Researcher: The target is an SRPBCC domain-containing protein from Amycolatopsis: MQVSGAQVWDFLVGREGVEIWLGPGAELGRELGAAYETANGTTGEIRGRTEGGELRLTWRPKDWDHDSTLRITVSGSEQKTTLRFHQEWLAGADEREEQRAYWTDVTERVVAALAER

The starting nanobody, numbered sequentially along its chain, is: QVQLQESGGGLVQAGGSLRLSCTYSGQISNIYLMGWFRQAPGKERETVATIRFRDDRTQYADAVKGRFTISRDNAKDTVYLEMNSLKPEDTAVYYCASLNIPGGTVDFYNWGQGTQVTVSS

Predicted complex (target, then binder):
């Protein structure tokens, strides 16, 4: 299956994709400032959304005393699409490792869902 | 970046066999899966077979199950498509493609230039 940027974006902001990266049963609002909470206690809010291209959120896992930011970007041409989960404002090595493991798992699950259609 | 070079296409009679090769180079440690795709004149490009690099799990389009086999040889950095019992309907340009995950980024399908397969009746 050829995977276009529009198909990747529609998947990520749709129900199936949101359940993968945000979590089962999670809902993602569409308005700036819309808050979310995951089943495992991560909270945040929407800080920006450009349809077909970018979603920006704050991302605060349970028991953290600070926010991080998450930027999800879909870019490229019809012949090559790139998807990126980019997280900033992580406080140290432990947070970097935990979040890297999370986004690695999410990435593989997103790829499996899109590559098997 | 991953660079791909297809070879092995050609003209074959129905019922015959061909083996396509796709040699890959460059940042190959980032390859998550590779696949063969095909495009017949006037039709959209379609998946033929894929192989996941982590465990060599394969998937096939229904139209080719039992006739085609995807495999890879790590020593030669090559993915193969063994095509048997070829039919005129298999006539197409065949493309090799890789899906790469460098450092939390997904690069969906990097394509080769294609190789023509023509199956005559």
């Amino acid at each position: 299956m050829q995977v276009s940027g529009a198909q990747v974006w529609d998947f990520l902001v749709g129900r199936e994709g949101v359940e993968i990266w945000l979590g089962p049963g999670a809902e993602l609002g569409r308005e700036l400032g819309a808050a979310y909470e995951t089943a495992n206690g991560t909270t945040g809010e929407i800080r920006g959304r450009t349809e077909g291209g970018e979603l920006r959120l704050t991302w605060r896992p349970k028991d953290w005393d600070h926010d991080s930011t998450l930027r999800i970007t879909v870019s490229g041409s019809e012949q090559k699409t790139t998807l990126r989960f980019h997280q900033e404002w992580l406080a140290g090595a432990d947070e970097r490792e935990e979040q890297r493991a999370y986004w690695t798992d999410v990435t593989e699950r997103v790829v499996a869902a899109l590559a098997e259609r | 970046q991953v660079q791909l070079q297809e070879s092995g296409g050609g003209l074959v009679q129905a019922g015959g066999s061909l083996r396509l090769s796709c040699t890959y180079s460059g940042q190959i440690s980032n390859i998550y899966l590779m696949g063969w795709f095909r495009q017949a004149p006037g039709k959209e490009r379609e998946t033929v077979a894929t192989i996941r690099f982590r465990d060599d799990r394969t998937q096939y389009a229904d139209a080719v199950k039992g006739r085609f086999t995807i495999s890879r040889d790590n020593a030669k950095d090559t993915v193969y498509l063994e095509m048997n019992s070829l039919k005129p309907e298999d006539t197409a340009v065949y493309y090799c493609a890789s899906l790469n995950i460098p450092g939390g980024t997904v690069d969906f399908y990097n394509w080769g230039q294609g190789t023509q397969v023509t199956v005559s009746s």

Modeller: All structures and binding changes here come from computer prediction, not laboratory measurement.

Researcher: The first candidate is L33F, in the binder's CDR1, where the leucine makes no steady contact with the target. What happens?

Modeller: It scores level with the starting design, which remains the incumbent. The new ring rests on the target's helical A115 and E116, and CDR3 gains some contacts, but binder F108 loses target L114. The gains and the loss may cancel.

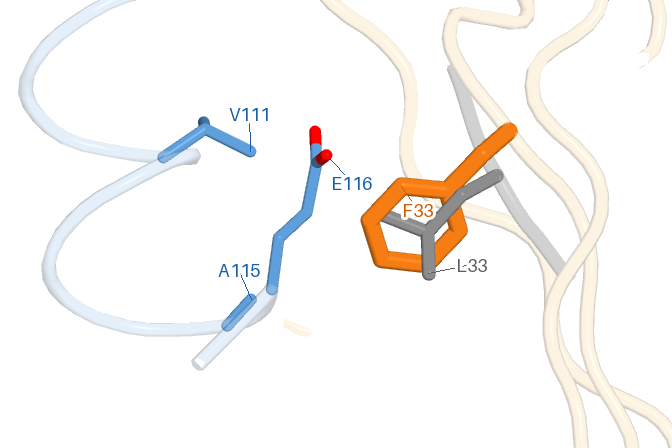
L33F beside target V111, A115 and E116, with the old side chain gray, the new one orange and target residues blue, as in all close-ups. Each close-up shows one of several predicted models, with close polar atoms joined by dashes; the text follows the consensus of the predictions, so the two can differ.

Researcher: Binder F108, in CDR3, sits against target V3, V8, T81, L83 and L114, and its backbone hydrogen-bonds to that of T81. What about F108W?

Modeller: It is predicted to bind far more weakly, and no reliable pose emerges. This largely hydrophobic pocket between strand and helices probably lacks room for tryptophan's double ring.

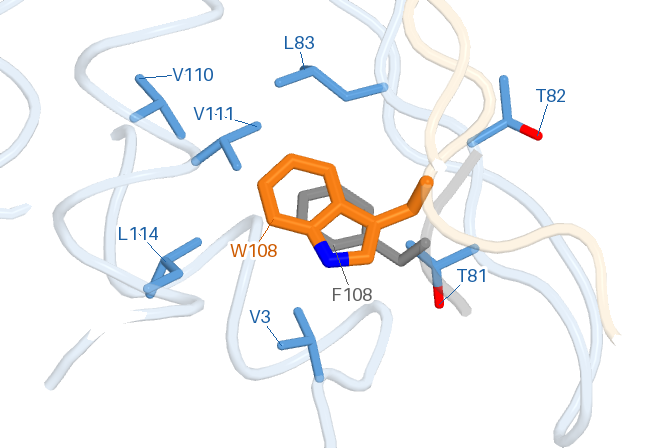
F108W with target V3, T81, L83 and L114.

Researcher: And F108H, putting a smaller ring in that pocket?

Modeller: That also scores far below the incumbent, with the binder's placement uncertain. Histidine is polar, and these greasy side chains would offer little in return for stripping away its water.

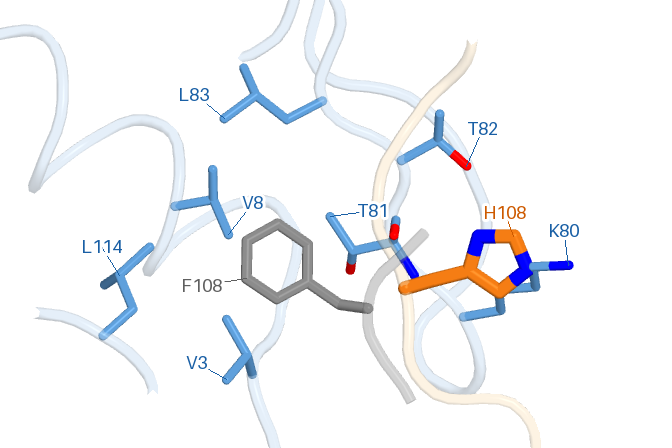
F108H overlaid on the incumbent's pose, with target V3, V8, T81, L83 and L114.

Researcher: In the binder's CDR1, Y32 lies on E108 and V111 of a target helix. How does Y32W fare?

Modeller: It is expected to hurt badly. There is no trustworthy complex to inspect, but the bulkier ring may not lie against the helix as tyrosine does.

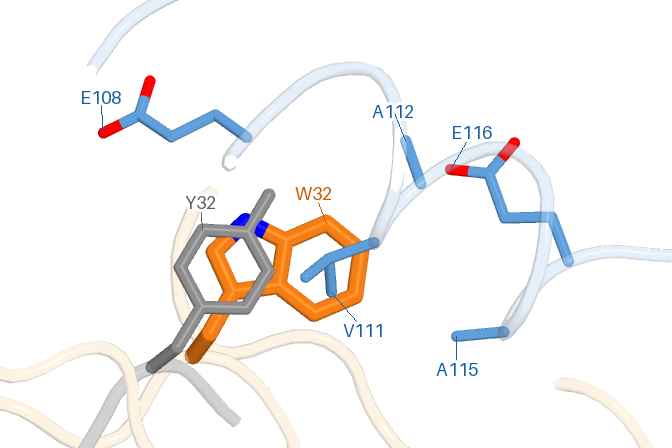
Y32W with target E108, V111, A112 and A115.

Researcher: What if Y32I puts an aliphatic side chain against those same residues?

Modeller: Predicted binding is again much weaker, without a dependable pose. Isoleucine is short and branched, so it may lack the reach and flat face of tyrosine. Hydrophobicity alone seems insufficient.

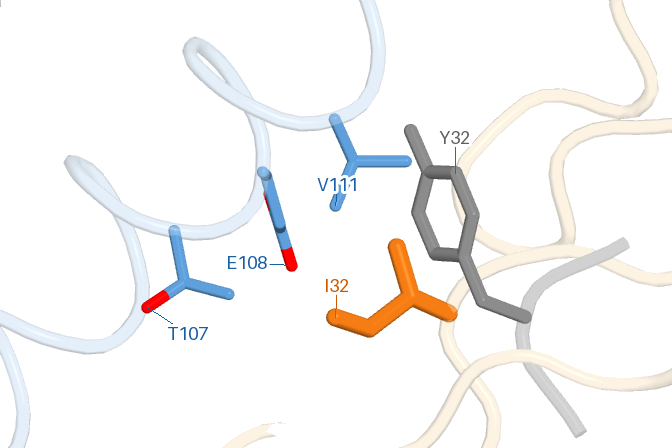
Y32I with target T107, E108 and V111.

Researcher: Next is F108L, back where the binder's phenylalanine touches target V3, V8, T81, L83 and L114.

Modeller: This candidate is predicted to bind more tightly and becomes the incumbent. Leucine gives up V3 but keeps the rest of the pocket and the backbone bond to T81. The pose shifts: binder Y32 gains target A112 and A115, and binder L99 also reaches A115. Binder R54 loses its salt bridge to target E108, I101 leaves target T107, and V106 loses its backbone bond to target L83. A smaller side chain that is still nonpolar may let the nanobody settle more comfortably against the helix.

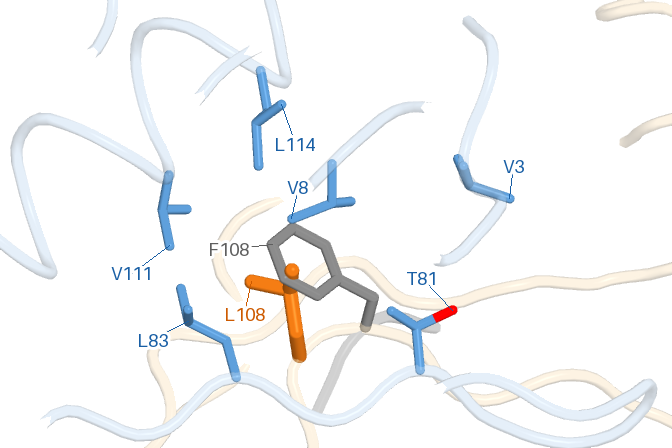
F108L with target V3, V8, T81, L83 and L114.

Researcher: With L108 carried forward, the binder's V106 in CDR3 has no stable contact. Does V106I change anything?

Modeller: Predicted binding is essentially unchanged, so valine stays. Isoleucine finds no lasting partner either, which suggests its extra carbon has nothing to cover.

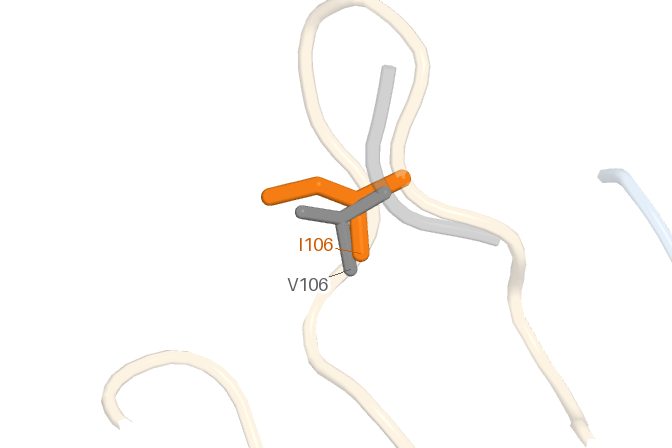
V106I, with no target residue close enough to be drawn.

Researcher: In the shifted pose, binder Y32 covers target V111, A112 and A115. What does Y32W do in this setting?

Modeller: It scores far below the incumbent and cannot be placed with confidence. Tryptophan has now fared poorly on both backgrounds, suggesting that the helix surface suits tyrosine's particular shape.

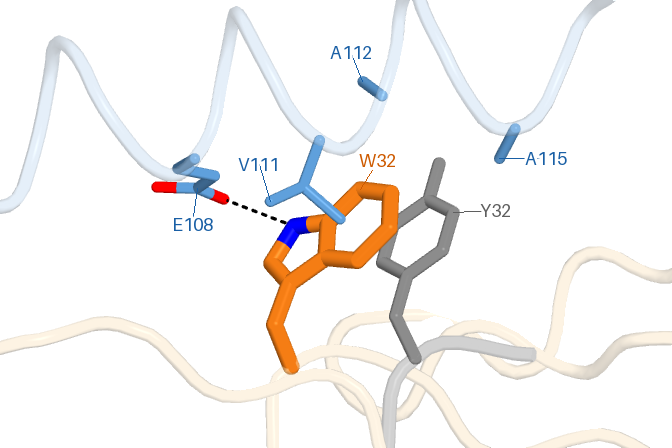
Y32W with target E108, V111, A112 and A115.

Researcher: Binder D107, in CDR3, leans on K80 and hydrogen-bonds to T82 along the target's strand. How about D107E?

Modeller: The mutation is expected to hurt greatly, leaving no convincing pose. The charge is the same, so length is the likely issue: an extra methylene could carry the carboxylate past its partner.

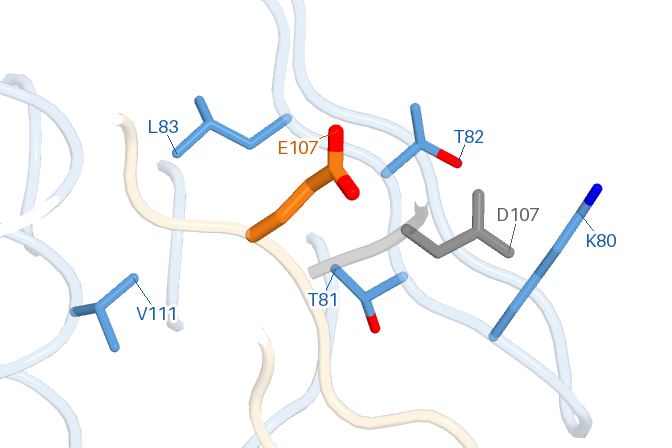
D107E overlaid on the incumbent's pose, with target K80, T81 and T82.

Researcher: The binder's L99, also in CDR3, meets V111, L114 and A115 on the target helix. What is the prediction for L99F?

Modeller: Much weaker binding, with no well-defined complex. Leucine already meets that surface, and a larger, rigid ring might push the helix and loop apart.

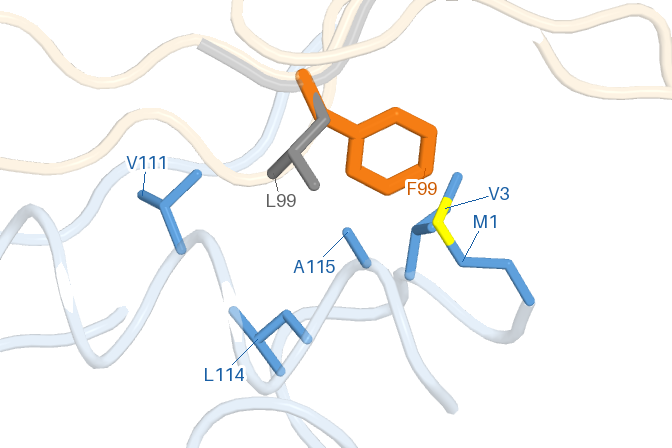
L99F overlaid on the incumbent's pose, with target V111, L114 and A115.

Researcher: Binder T105 in CDR3 only grazes target R84. What comes of T105V?

Modeller: It scores far below the incumbent, and the pose becomes unreliable. So faint a contact does not explain this. Valine has nearly threonine's shape but no hydroxyl, so perhaps that group supports the loop or favors its exposure to water.

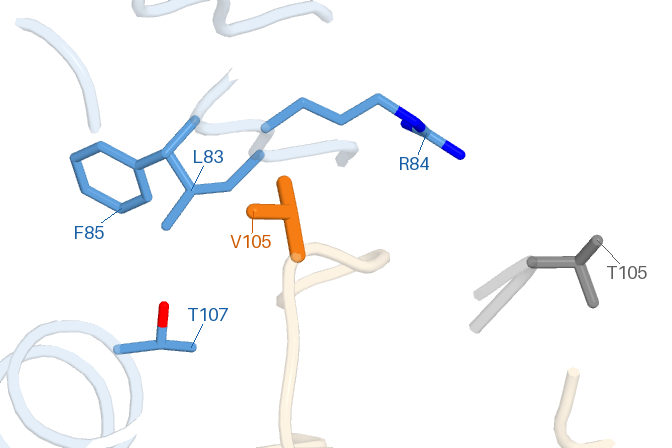
T105V overlaid on the incumbent's pose, with target L83, R84 and F85.

Researcher: Binder Y109 in CDR3 rests on target V3 and T81 and shares a backbone hydrogen bond with T81. What about Y109F?

Modeller: It is expected to help, and takes over as the incumbent. Phenylalanine keeps the backbone bond and now lies against target M1 and V3. Nearby, binder D107 gains a salt bridge to target K80 and packing against T82, while binder W111 loses target V3. Removing the hydroxyl plausibly lets the ring nestle into the target's nonpolar N-terminus.

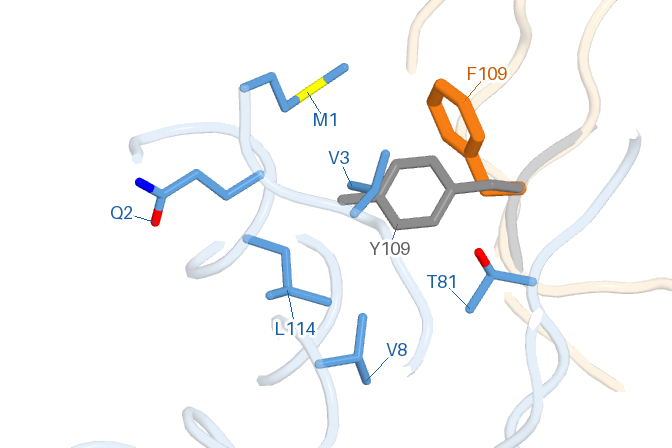
Y109F with target M1, V3 and T81.

Researcher: The incumbent now carries L108 and F109. Its D107 touches target K80 and T82 and forms salt bridges with K80 and R84. How does D107Q do?

Modeller: It is predicted to bind far more weakly, with no credible pose. Glutamine is neutral, so it cannot form those salt bridges. It is also longer, and this mutation cannot separate the two effects.

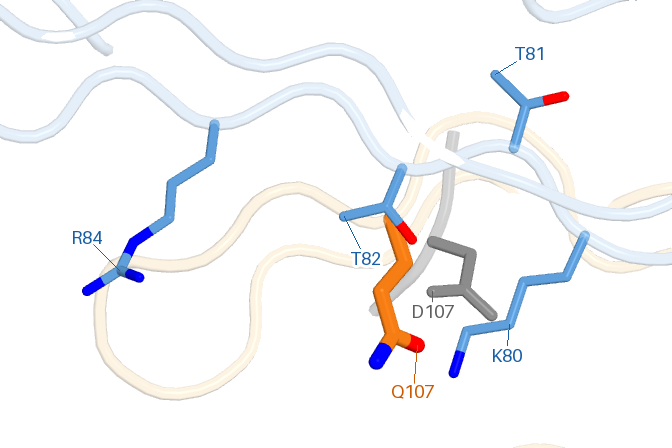
D107Q with target K80, T82 and R84.

Researcher: Binder L99 now contacts target V111 and A115. What if it shrinks, with L99V?

Modeller: The candidate scores far below the incumbent and has no settled placement. Valine may fall short of the helix. With phenylalanine also faring poorly, the position appears to need leucine's size and shape.

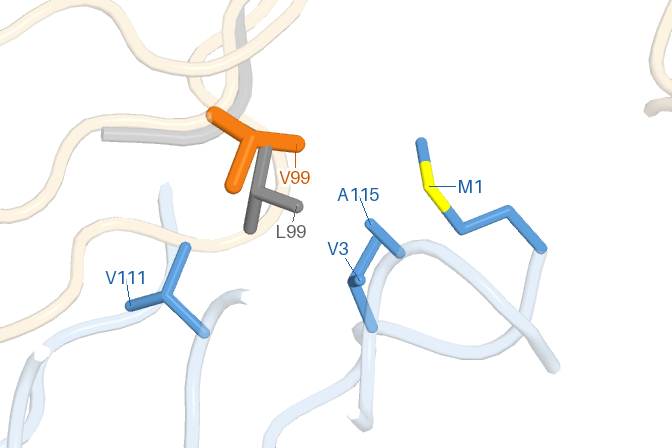
L99V overlaid on the incumbent's pose, with target V111 and A115.

Researcher: In the binder's CDR2, R57 forms a salt bridge with target E116. What does R57Q do?

Modeller: It makes no appreciable difference to predicted binding, and arginine is kept. Glutamine has no steady contact, so the bridge seems dispensable. Binder R52 also pairs with E116 in the incumbent and may compensate.

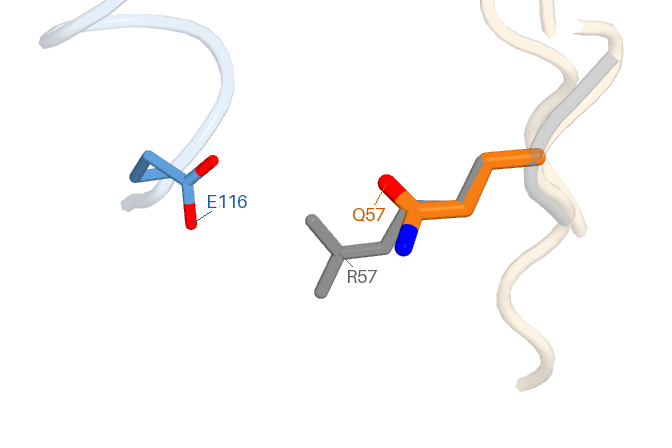
R57Q with target E116.

Researcher: Binder V106 now has a backbone hydrogen bond to target R84. How does V106F compare?

Modeller: It is expected to hurt substantially, though a pose is still obtained. Phenylalanine packs against target L83 and pairs with its backbone, and binder W111 regains target V3. However, binder D107 loses its packing on target T82, and L108 loses target L114. The ring may make its own contacts by pulling more important neighbors out of place.

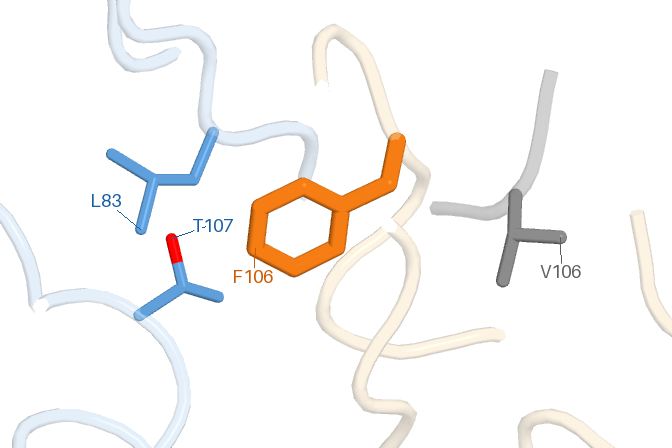
V106F with target L83 and T107.

Researcher: Binder F109 lies on target M1 and V3, with its backbone bonded to T81. What about F109R?

Modeller: Predicted binding falls sharply, and no confident arrangement remains. Arginine would put a charge on a nonpolar patch. That fits the gain from tyrosine to phenylalanine, since the least polar of the three does best.

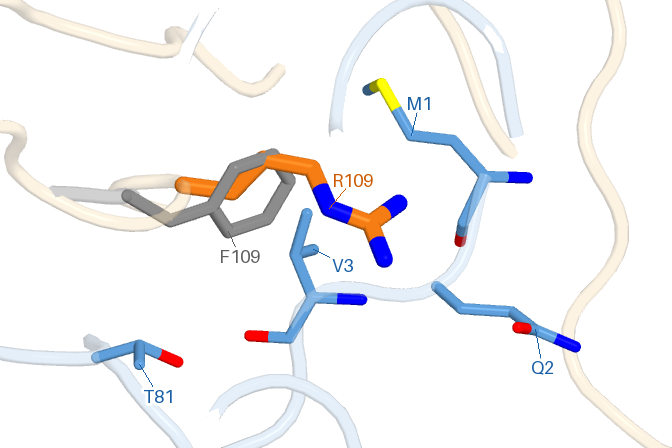
F109R overlaid on the incumbent's pose, with target M1, V3 and T81.

Researcher: With binder D107 now bridging target K80 and R84 and touching T82, what does D107E give?

Modeller: It scores far below the incumbent here too, without a reliable pose. Even with basic partners on both sides, keeping the charge is not enough. Aspartate's short reach probably positions it where neither longer replacement can.

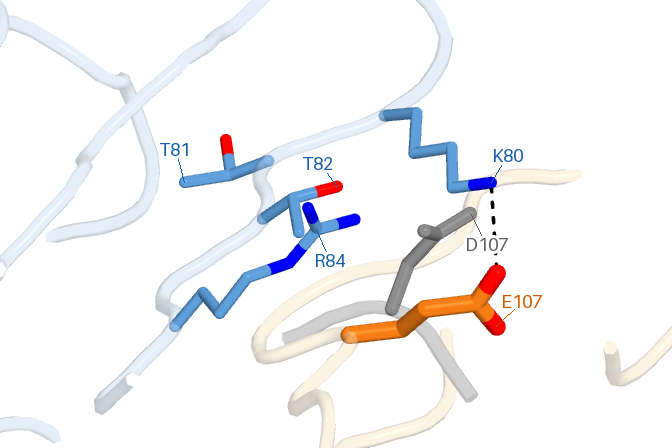
D107E with target K80, T82 and R84.

Researcher: Binder Q59, in CDR2, just brushes target E116. How does Q59R fare?

Modeller: It scores on a par with the incumbent, so glutamine stays. Arginine does form a salt bridge with E116, but binder R52 and R57 already serve that residue in the incumbent. Another partner probably adds little, just as removing one cost little.

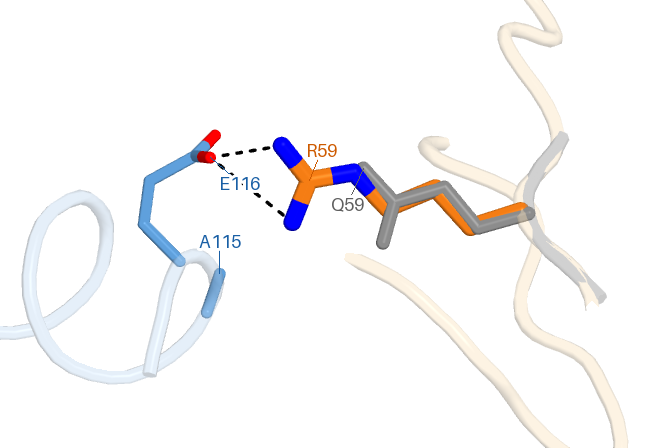
Q59R with target A115 and E116.

Researcher: Which design comes out best overall?

Modeller: The one carrying F108L and Y109F, which has a confidently modelled interface and is predicted to bind far more tightly than the start: QVQLQESGGGLVQAGGSLRLSCTYSGQISNIYLMGWFRQAPGKERETVATIRFRDDRTQYADAVKGRFTISRDNAKDTVYLEMNSLKPEDTAVYYCASLNIPGGTVDLFNWGQGTQVTVSS

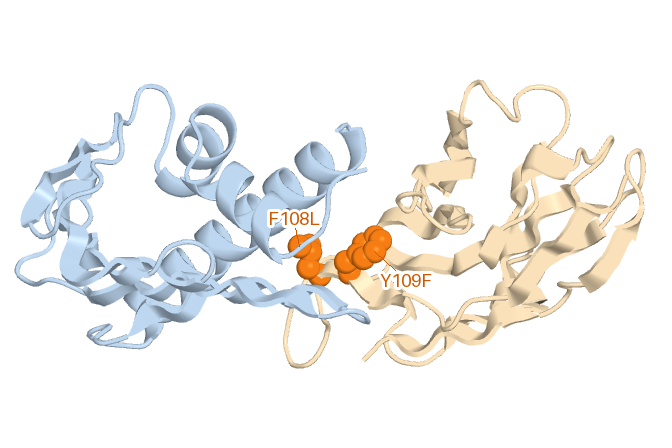
The final complex, with the target pale blue, the binder pale orange and the side chains that differ from the start as orange spheres.

Researcher: What does this target want from a binder?

Modeller: The predictions favor a CDR3 that runs along the target's strand, with the backbones of binder residues 108 and 109 hydrogen-bonded to target T81. Position 107 needs a short acid, aspartate, between target K80 and R84. Position 108 needs a compact hydrophobe, with leucine the best tried, for the pocket of target V8, L83 and L114. Position 109 prefers a nonpolar ring against target M1 and V3. On the helix around target V111 and A115, they favor the binder's tyrosine at 32 and leucine at 99, and within the loop they favor keeping T105.

They argue against extra bulk at binder positions 32, 99 and 108, a large ring at 106, and shorter branched residues at 32 and 99. They also disfavor histidine at 108, arginine at 109 and longer side chains at 107. Adding or removing a salt bridge to target E116 changes little, so the predictions put a close fit along the strand, pocket and helix ahead of extra contacts.